Interviewer: The target is a helicase from Eubacteriales, possibly just one domain of it.

Target sequence: MRGIVIDPGAKPELYRLPDTLQELQRFMGGYAQRCPIDNKFAALFYLPQAGQSLPTRHYNGRWFYGRLCLVGWRNARMTDLPMPLAEELLQKFTPVEVTP

Starting binder: QSFLASIKDESDREDALRIIRRIEEKNGVKIDPYANKKEVKEQLLRLFPSGLEALGVEYIDYSAARAEDGIDPDDIAFLFYFAN

Modelled complex:
Amino acid sequence: MRGIVIDPGAKPELYRLPDTLQELQRFMGGYAQRCPIDNKFAALFYLPQAGQSLPTRHYNGRWFYGRLCLVGWRNARMTDLPMPLAEELLQKFTPVEVTP
Amino acid sequence: QSFLASIKDESDREDALRIIRRIEEKNGVKIDPYANKKEVKEQLLRLFPSGLEALGVEYIDYSAARAEDGIDPDDIAFLFYFAN
Repeated sequence: MRGIVIDPGAKPELYRLPDTLQELQRFMGGYAQRCPIDNKFAALFYLPQAGQSLPTRHYNGRWFYGRLCLVGWRNARMTDLPMPLAEELLQKFTPVEVTP
Repeated sequence: QSFLASIKDESDREDALRIIRRIEEKNGVKIDPYANKKEVKEQLLRLFPSGLEALGVEYIDYSAARAEDGIDPDDIAFLFYFAN
């Protein structure tokens, strides 16, 4: 499944992600939750239990920590991330945020 | 430029075409995906007048979904994402 991985201190990268939530959570290293983003055809997955250890990105007034994944989202299911949206999101998250 | 040619990624084109063929089957119409974006958008709007508004909907509740034409609302919105 086409998506984006964003690790703390790293630029976002296109990545072939697992296409089940269970496997995605193993890839991310824990229980993952979905955060809606401005475009309905993508979702941001994050680890709520990462706490405030390793800051990754600031988004929509909120800091996210640990490994982040952006995936396509349609009909309440994970999908391939559409390429125009992937290009937009790669650019949007390219700046590495310094500490809060 | 044709609607399909405006979708540069092969996987995205295949997805869009699959949805178009589903619409044709369910509505008994023909949609030429090699027509320009404007023509394809106009045909879609005649079939789905609220299709552009569906792009702005953050959440669609599928638990009570009615398969009026057998086509998922997010799939219709996906076509408008590329045709708009």

Designer: All structures and binding outcomes here are computed, not measured.

Interviewer: Should I expect the binder swap F78→Y to leave binding intact, or change it?

Designer: Change it, for the worse, the predictions say. Both rings lie against target F41, R74 and P82, so the contacts don't explain the drop. Tyrosine's hydroxyl may be costly to bury in that largely nonpolar patch. The starting design remains the reference.

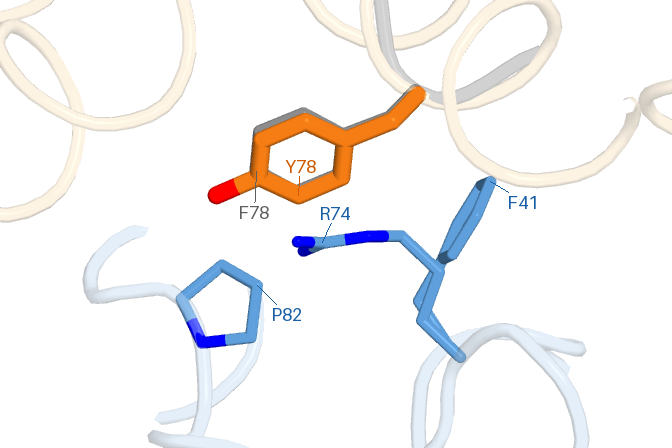
Binder F78→Y beside target F41, R74 and P82, with the old side chain gray, the new one orange and the target's residues blue. These views use one predicted model apiece and draw its polar contacts as dashes; the discussion ignores those that don't recur across predictions.

Interviewer: Is the variant with D9→L and D15→W better than the reference, worse, or the same?

Designer: Far worse in the predictions, with no reliable placement on the target. Binder D9 forms a salt bridge with target R2 and touches M83, while binder D15 pairs with target R74. Hydrophobic replacements can't sustain those charge pairs, though either swap could be responsible.

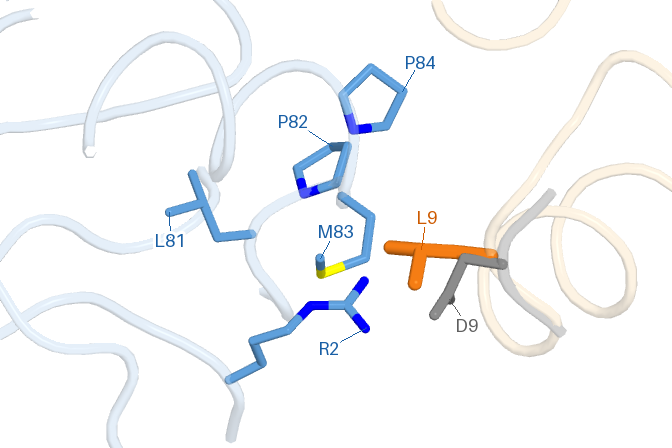
D9→L overlaid on the reference pose, near target R2, P82 and M83.

Interviewer: I'm deciding whether to order D72→N with D74→N. Does it bind better or worse?

Designer: Much worse, as modelled, and its position becomes uncertain. Binder D72 simply rests against target N75. Binder D74 forms a salt bridge with target K40, touches R74 and N75, and hydrogen bonds to the N75 backbone. Asparagine keeps the size but removes the charge, so I suspect the lost pairing with K40.

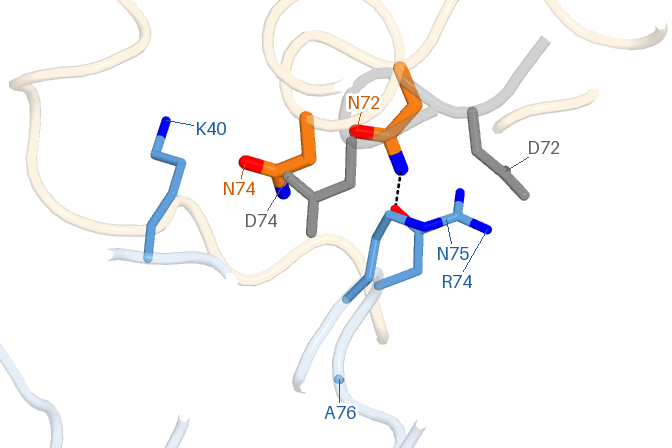
D72→N and D74→N near target K40, R74 and N75.

Interviewer: Do D74→Y and Y81→H together weaken or strengthen the binder's grip?

Designer: They weaken the predicted grip sharply, and no convincing complex emerges. Tyrosine puts a bulky neutral ring where aspartate pairs with target K40. Histidine offers target F41 a smaller, more polar ring than binder Y81 does. Both could hurt.

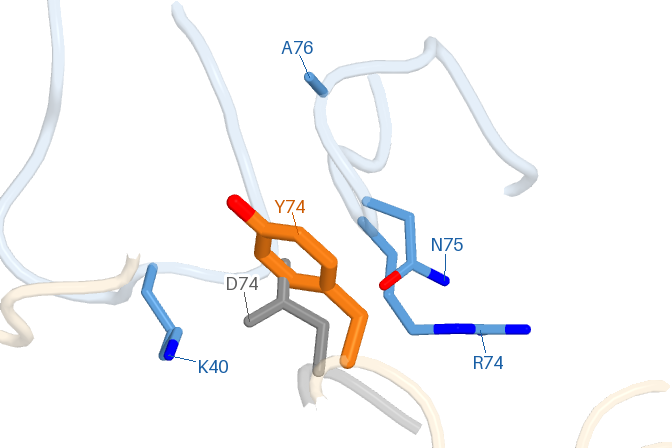
D74→Y overlaid on the reference pose, near target K40, R74 and N75.

Interviewer: Does Y81→N with F82→L disrupt association with the target?

Designer: Yes, predicted association suffers badly, with no dependable docking. In the reference, binder Y81 meets target F41 and binder F82 meets target P84. Aromatic faces suit phenylalanine and proline partners, so removing both rings probably sacrifices useful nonpolar contact.

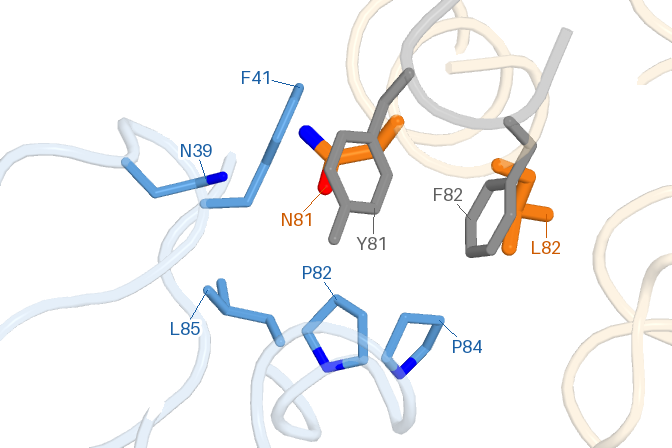
Y81→N and F82→L overlaid on the reference pose, near target F41, P82 and P84.

Interviewer: Would D12→P alone leave binding intact?

Designer: No, predicted binding becomes far worse, and the binder finds no settled position. Its D12 forms a salt bridge with target R2, touches P82 and hydrogen bonds to the M83 backbone. Proline can't supply those polar interactions, and may also distort the binder's first helix.

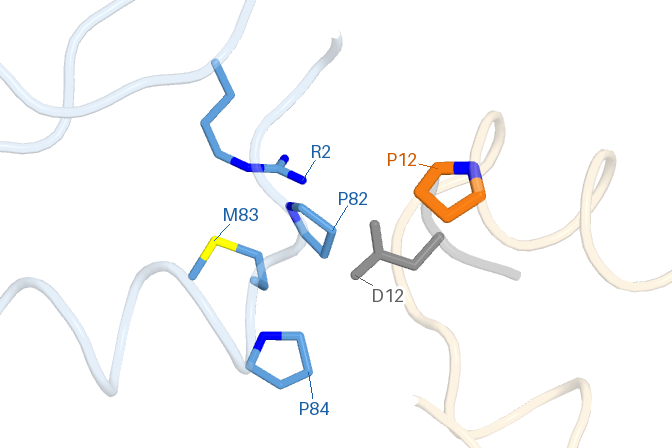
D12→P near target R2, P82 and M83.

Interviewer: How does D75→H with A77→I compare with the reference?

Designer: It is predicted to be much worse, with no trustworthy arrangement. Binder D75 pairs with target R74 and hydrogen bonds to N75, and histidine lacks its negative charge. Binder A77 only grazes target K40 and F41, but isoleucine might crowd them. The effects can't be separated.

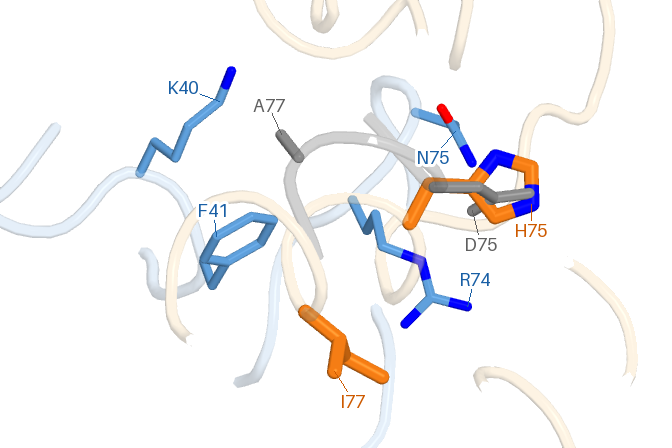
D75→H and A77→I overlaid on the reference pose, near target K40, F41, R74 and N75.

Interviewer: Suppose I order E58→F with D75→Y. Would it bind better or worse?

Designer: Worse; expected binding drops steeply and the placement is unclear. Binder E58 lies against target P36, which could in principle welcome a ring. But tyrosine at 75 gives up the salt bridge to target R74, and the pair removes two negative charges from a binder facing a basic surface.

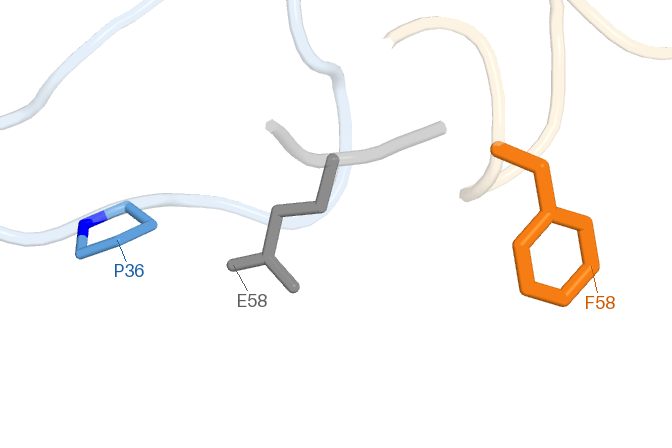
E58→F overlaid on the reference pose, beside target P36.

Interviewer: Is the grip weaker or stronger with D9→T and Y62→D?

Designer: Much weaker, by prediction, without a credible bound position. Threonine can't replace binder D9's salt bridge to target R2. Binder Y62 touches and hydrogen bonds to target N75, which a short aspartate may not reach. Adding a negative charge elsewhere doesn't appear to compensate.

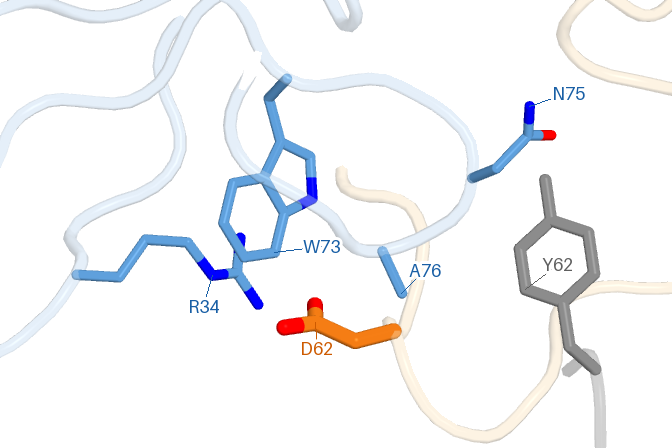
Y62→D overlaid on the reference pose, near target R34, W73 and N75.

Interviewer: Do I60→E and D72→P disrupt association?

Designer: No, they are predicted to promote it. Binder I60 just brushes target K40, and the glutamate makes no lasting target contact. Proline at 72 rests against target N75, as aspartate does. The contacts don't explain the gain; proline may stiffen the loop, or glutamate may suit the nearby positive charge. Both swaps carry forward into the new reference.

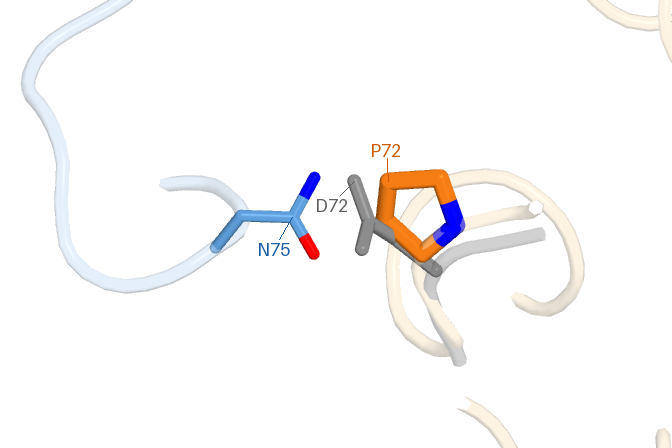
D72→P beside target N75.

Interviewer: Should I expect D12→Y with L55→D to change binding?

Designer: Yes, greatly for the worse in the model, which yields no reliable complex. Tyrosine removes binder D12's charge pairing with target R2. Binder L55 lies against target F41, where aspartate would put a charge beside a nonpolar ring. Either mismatch could account for it.

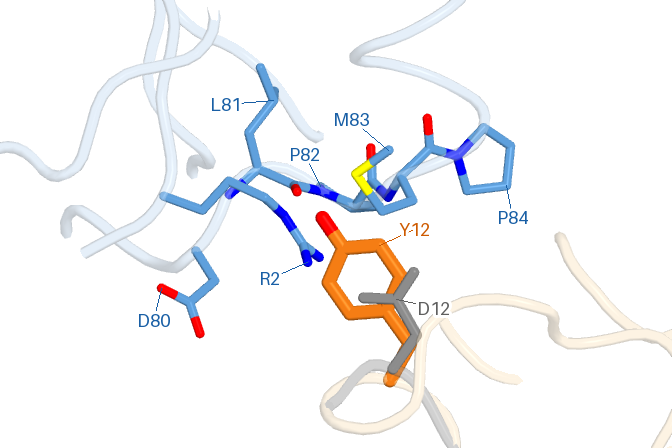
D12→Y overlaid on the reference pose, near target R2, P82 and M83.

Interviewer: Is the variant with D75→E and F82→V better, worse or the same?

Designer: Far worse, as computed. Binder E75 keeps the salt bridge to target R74 but loses the hydrogen bond to N75. Valine gives up the contact with target P84 and only skims P82. Binder D74 also loses its packing against target R74 and N75, although binder Y81 gains contact with target L85. Keeping the charge isn't enough here, perhaps because of the longer acid, the missing ring, or both.

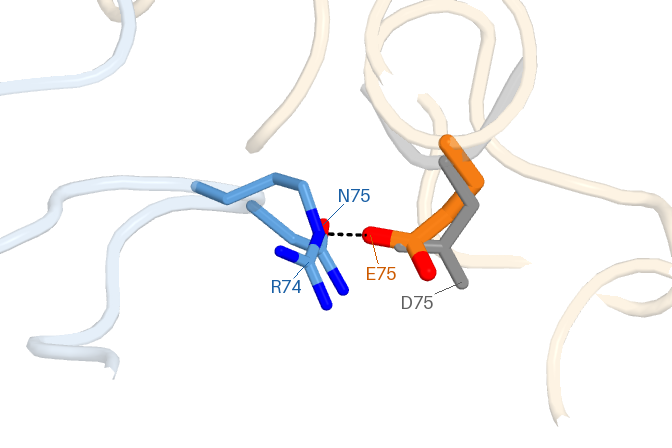
D75→E beside target R74 and N75.

Interviewer: If I order D74→Y with D75→T, do I get better or worse binding?

Designer: Much worse predicted binding, with no well-defined docking. These neighboring binder aspartates pair with target K40 and R74 respectively, and both hydrogen bond to target N75. Neutral hydroxyls can make hydrogen bonds but not salt bridges, which probably matters here.

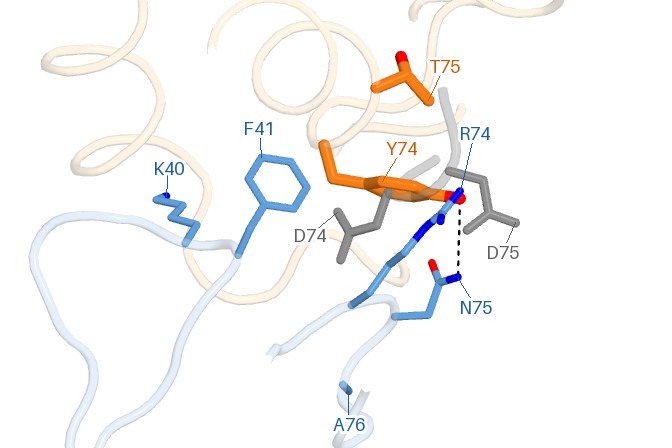
D74→Y and D75→T near target K40, R74 and N75.

Interviewer: Does P72→A with F78→W weaken or strengthen the grip?

Designer: It weakens the modelled grip greatly. Alanine hardly reaches target N75, which proline rests against. Tryptophan at 78 still meets target F41 and R74 but loses P82. Together with the tyrosine result, that suggests this site fits phenylalanine closely, though losing the proline may contribute.

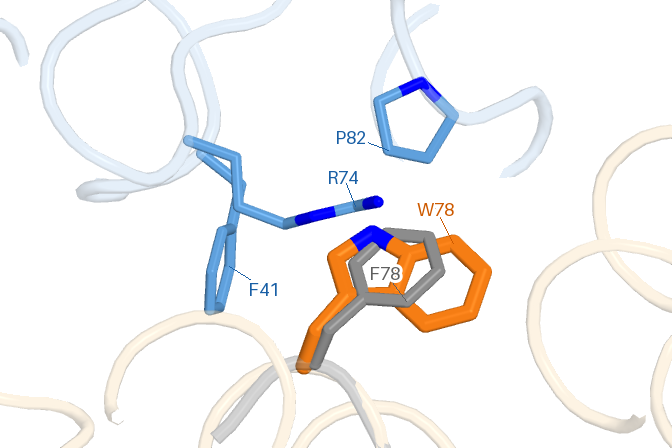
F78→W beside target F41, R74 and P82.

Interviewer: Is association disrupted by Q1→S with F82→W?

Designer: No, predicted association improves. Neither residue at binder position 1 holds a steady contact with the target. Tryptophan at 82 keeps target P84 and also reaches P82, and a salt bridge appears between binder E58 and target R34. A broader ring covering both prolines is a plausible explanation, though that swap isn't isolated. This variant becomes the reference.

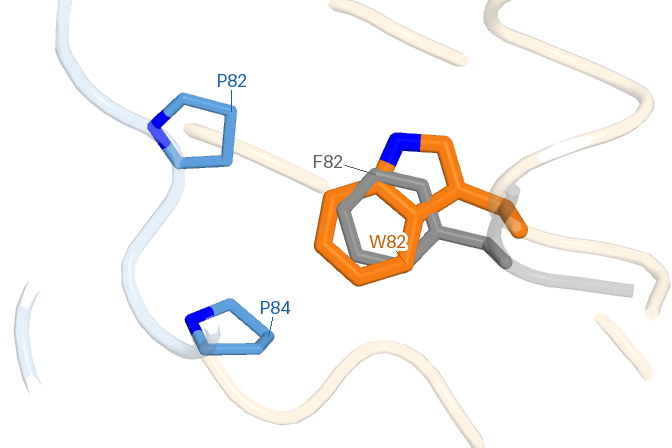
F82→W beside target P82 and P84.

Interviewer: Would L55→Y leave binding intact, or change it?

Designer: Leave it intact; the prediction is about the same. Leucine and tyrosine both sit against target F41, so this position seems to accept either kind of hydrophobic surface. The reference keeps L55.

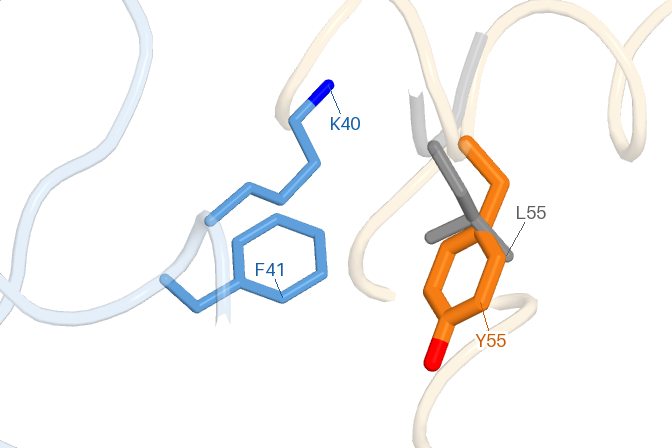
L55→Y near target K40 and F41.

Interviewer: Is A54→L better than the reference, worse, or the same?

Designer: Better, in the predictions. Binder residue 54 hydrogen bonds to target K40 through its own backbone either way, and binder E58 loses its salt bridge to target R34. The contacts don't account for the gain; leucine may steady the binder's third helix. The swap is kept.

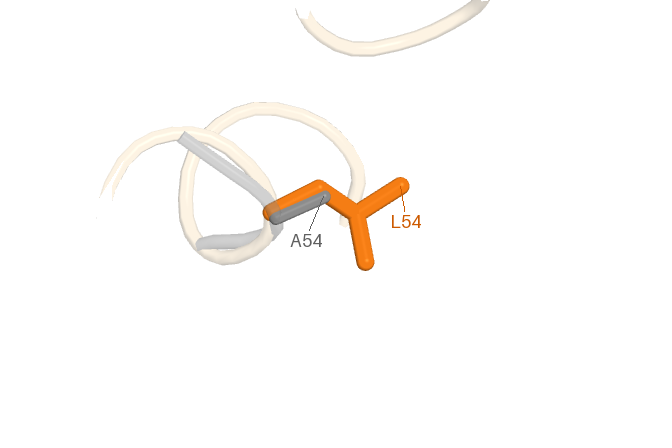
A54→L, with no target residue close enough to be drawn.

Interviewer: Which design comes out best overall?

Designer: The one carrying Q1→S, A54→L, I60→E, D72→P and F82→W. It is predicted to bind far better than the start, with a confidently modelled interface.

Final binder: SSFLASIKDESDREDALRIIRRIEEKNGVKIDPYANKKEVKEQLLRLFPSGLELLGVEYEDYSAARAEDGIPPDDIAFLFYWAN

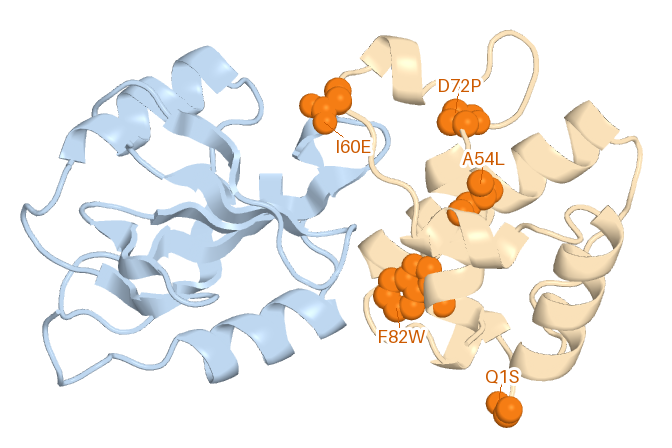
The final complex, with the target pale blue, the binder pale orange and side chains that differ from the start as orange spheres.

Interviewer: What does this target want from a binder?

Designer: The predictions favor acids facing its basic residues: binder D9 and D12 at target R2, D15 and D75 at target R74, and D74 at target K40. The aspartates at 74 and 75 also hydrogen bond to target N75, while the binder backbone at 54 and 57 engages target K40.

They also favor hydrophobic cover for target F41, P82, P84 and L85: phenylalanine at binder 78, tyrosine at 81, tryptophan at 82, and leucine or tyrosine at 55. The best design also has leucine at 54, glutamate at 60 and proline at 72, for less clear reasons.

They disfavor neutralizing those aspartates, putting proline at 12, enlarging the ring at 78, shrinking the rings at 81 and 82, or placing a charge at 55. Most of that evidence comes from paired swaps, so it is firmer for the overall pattern than for any single position.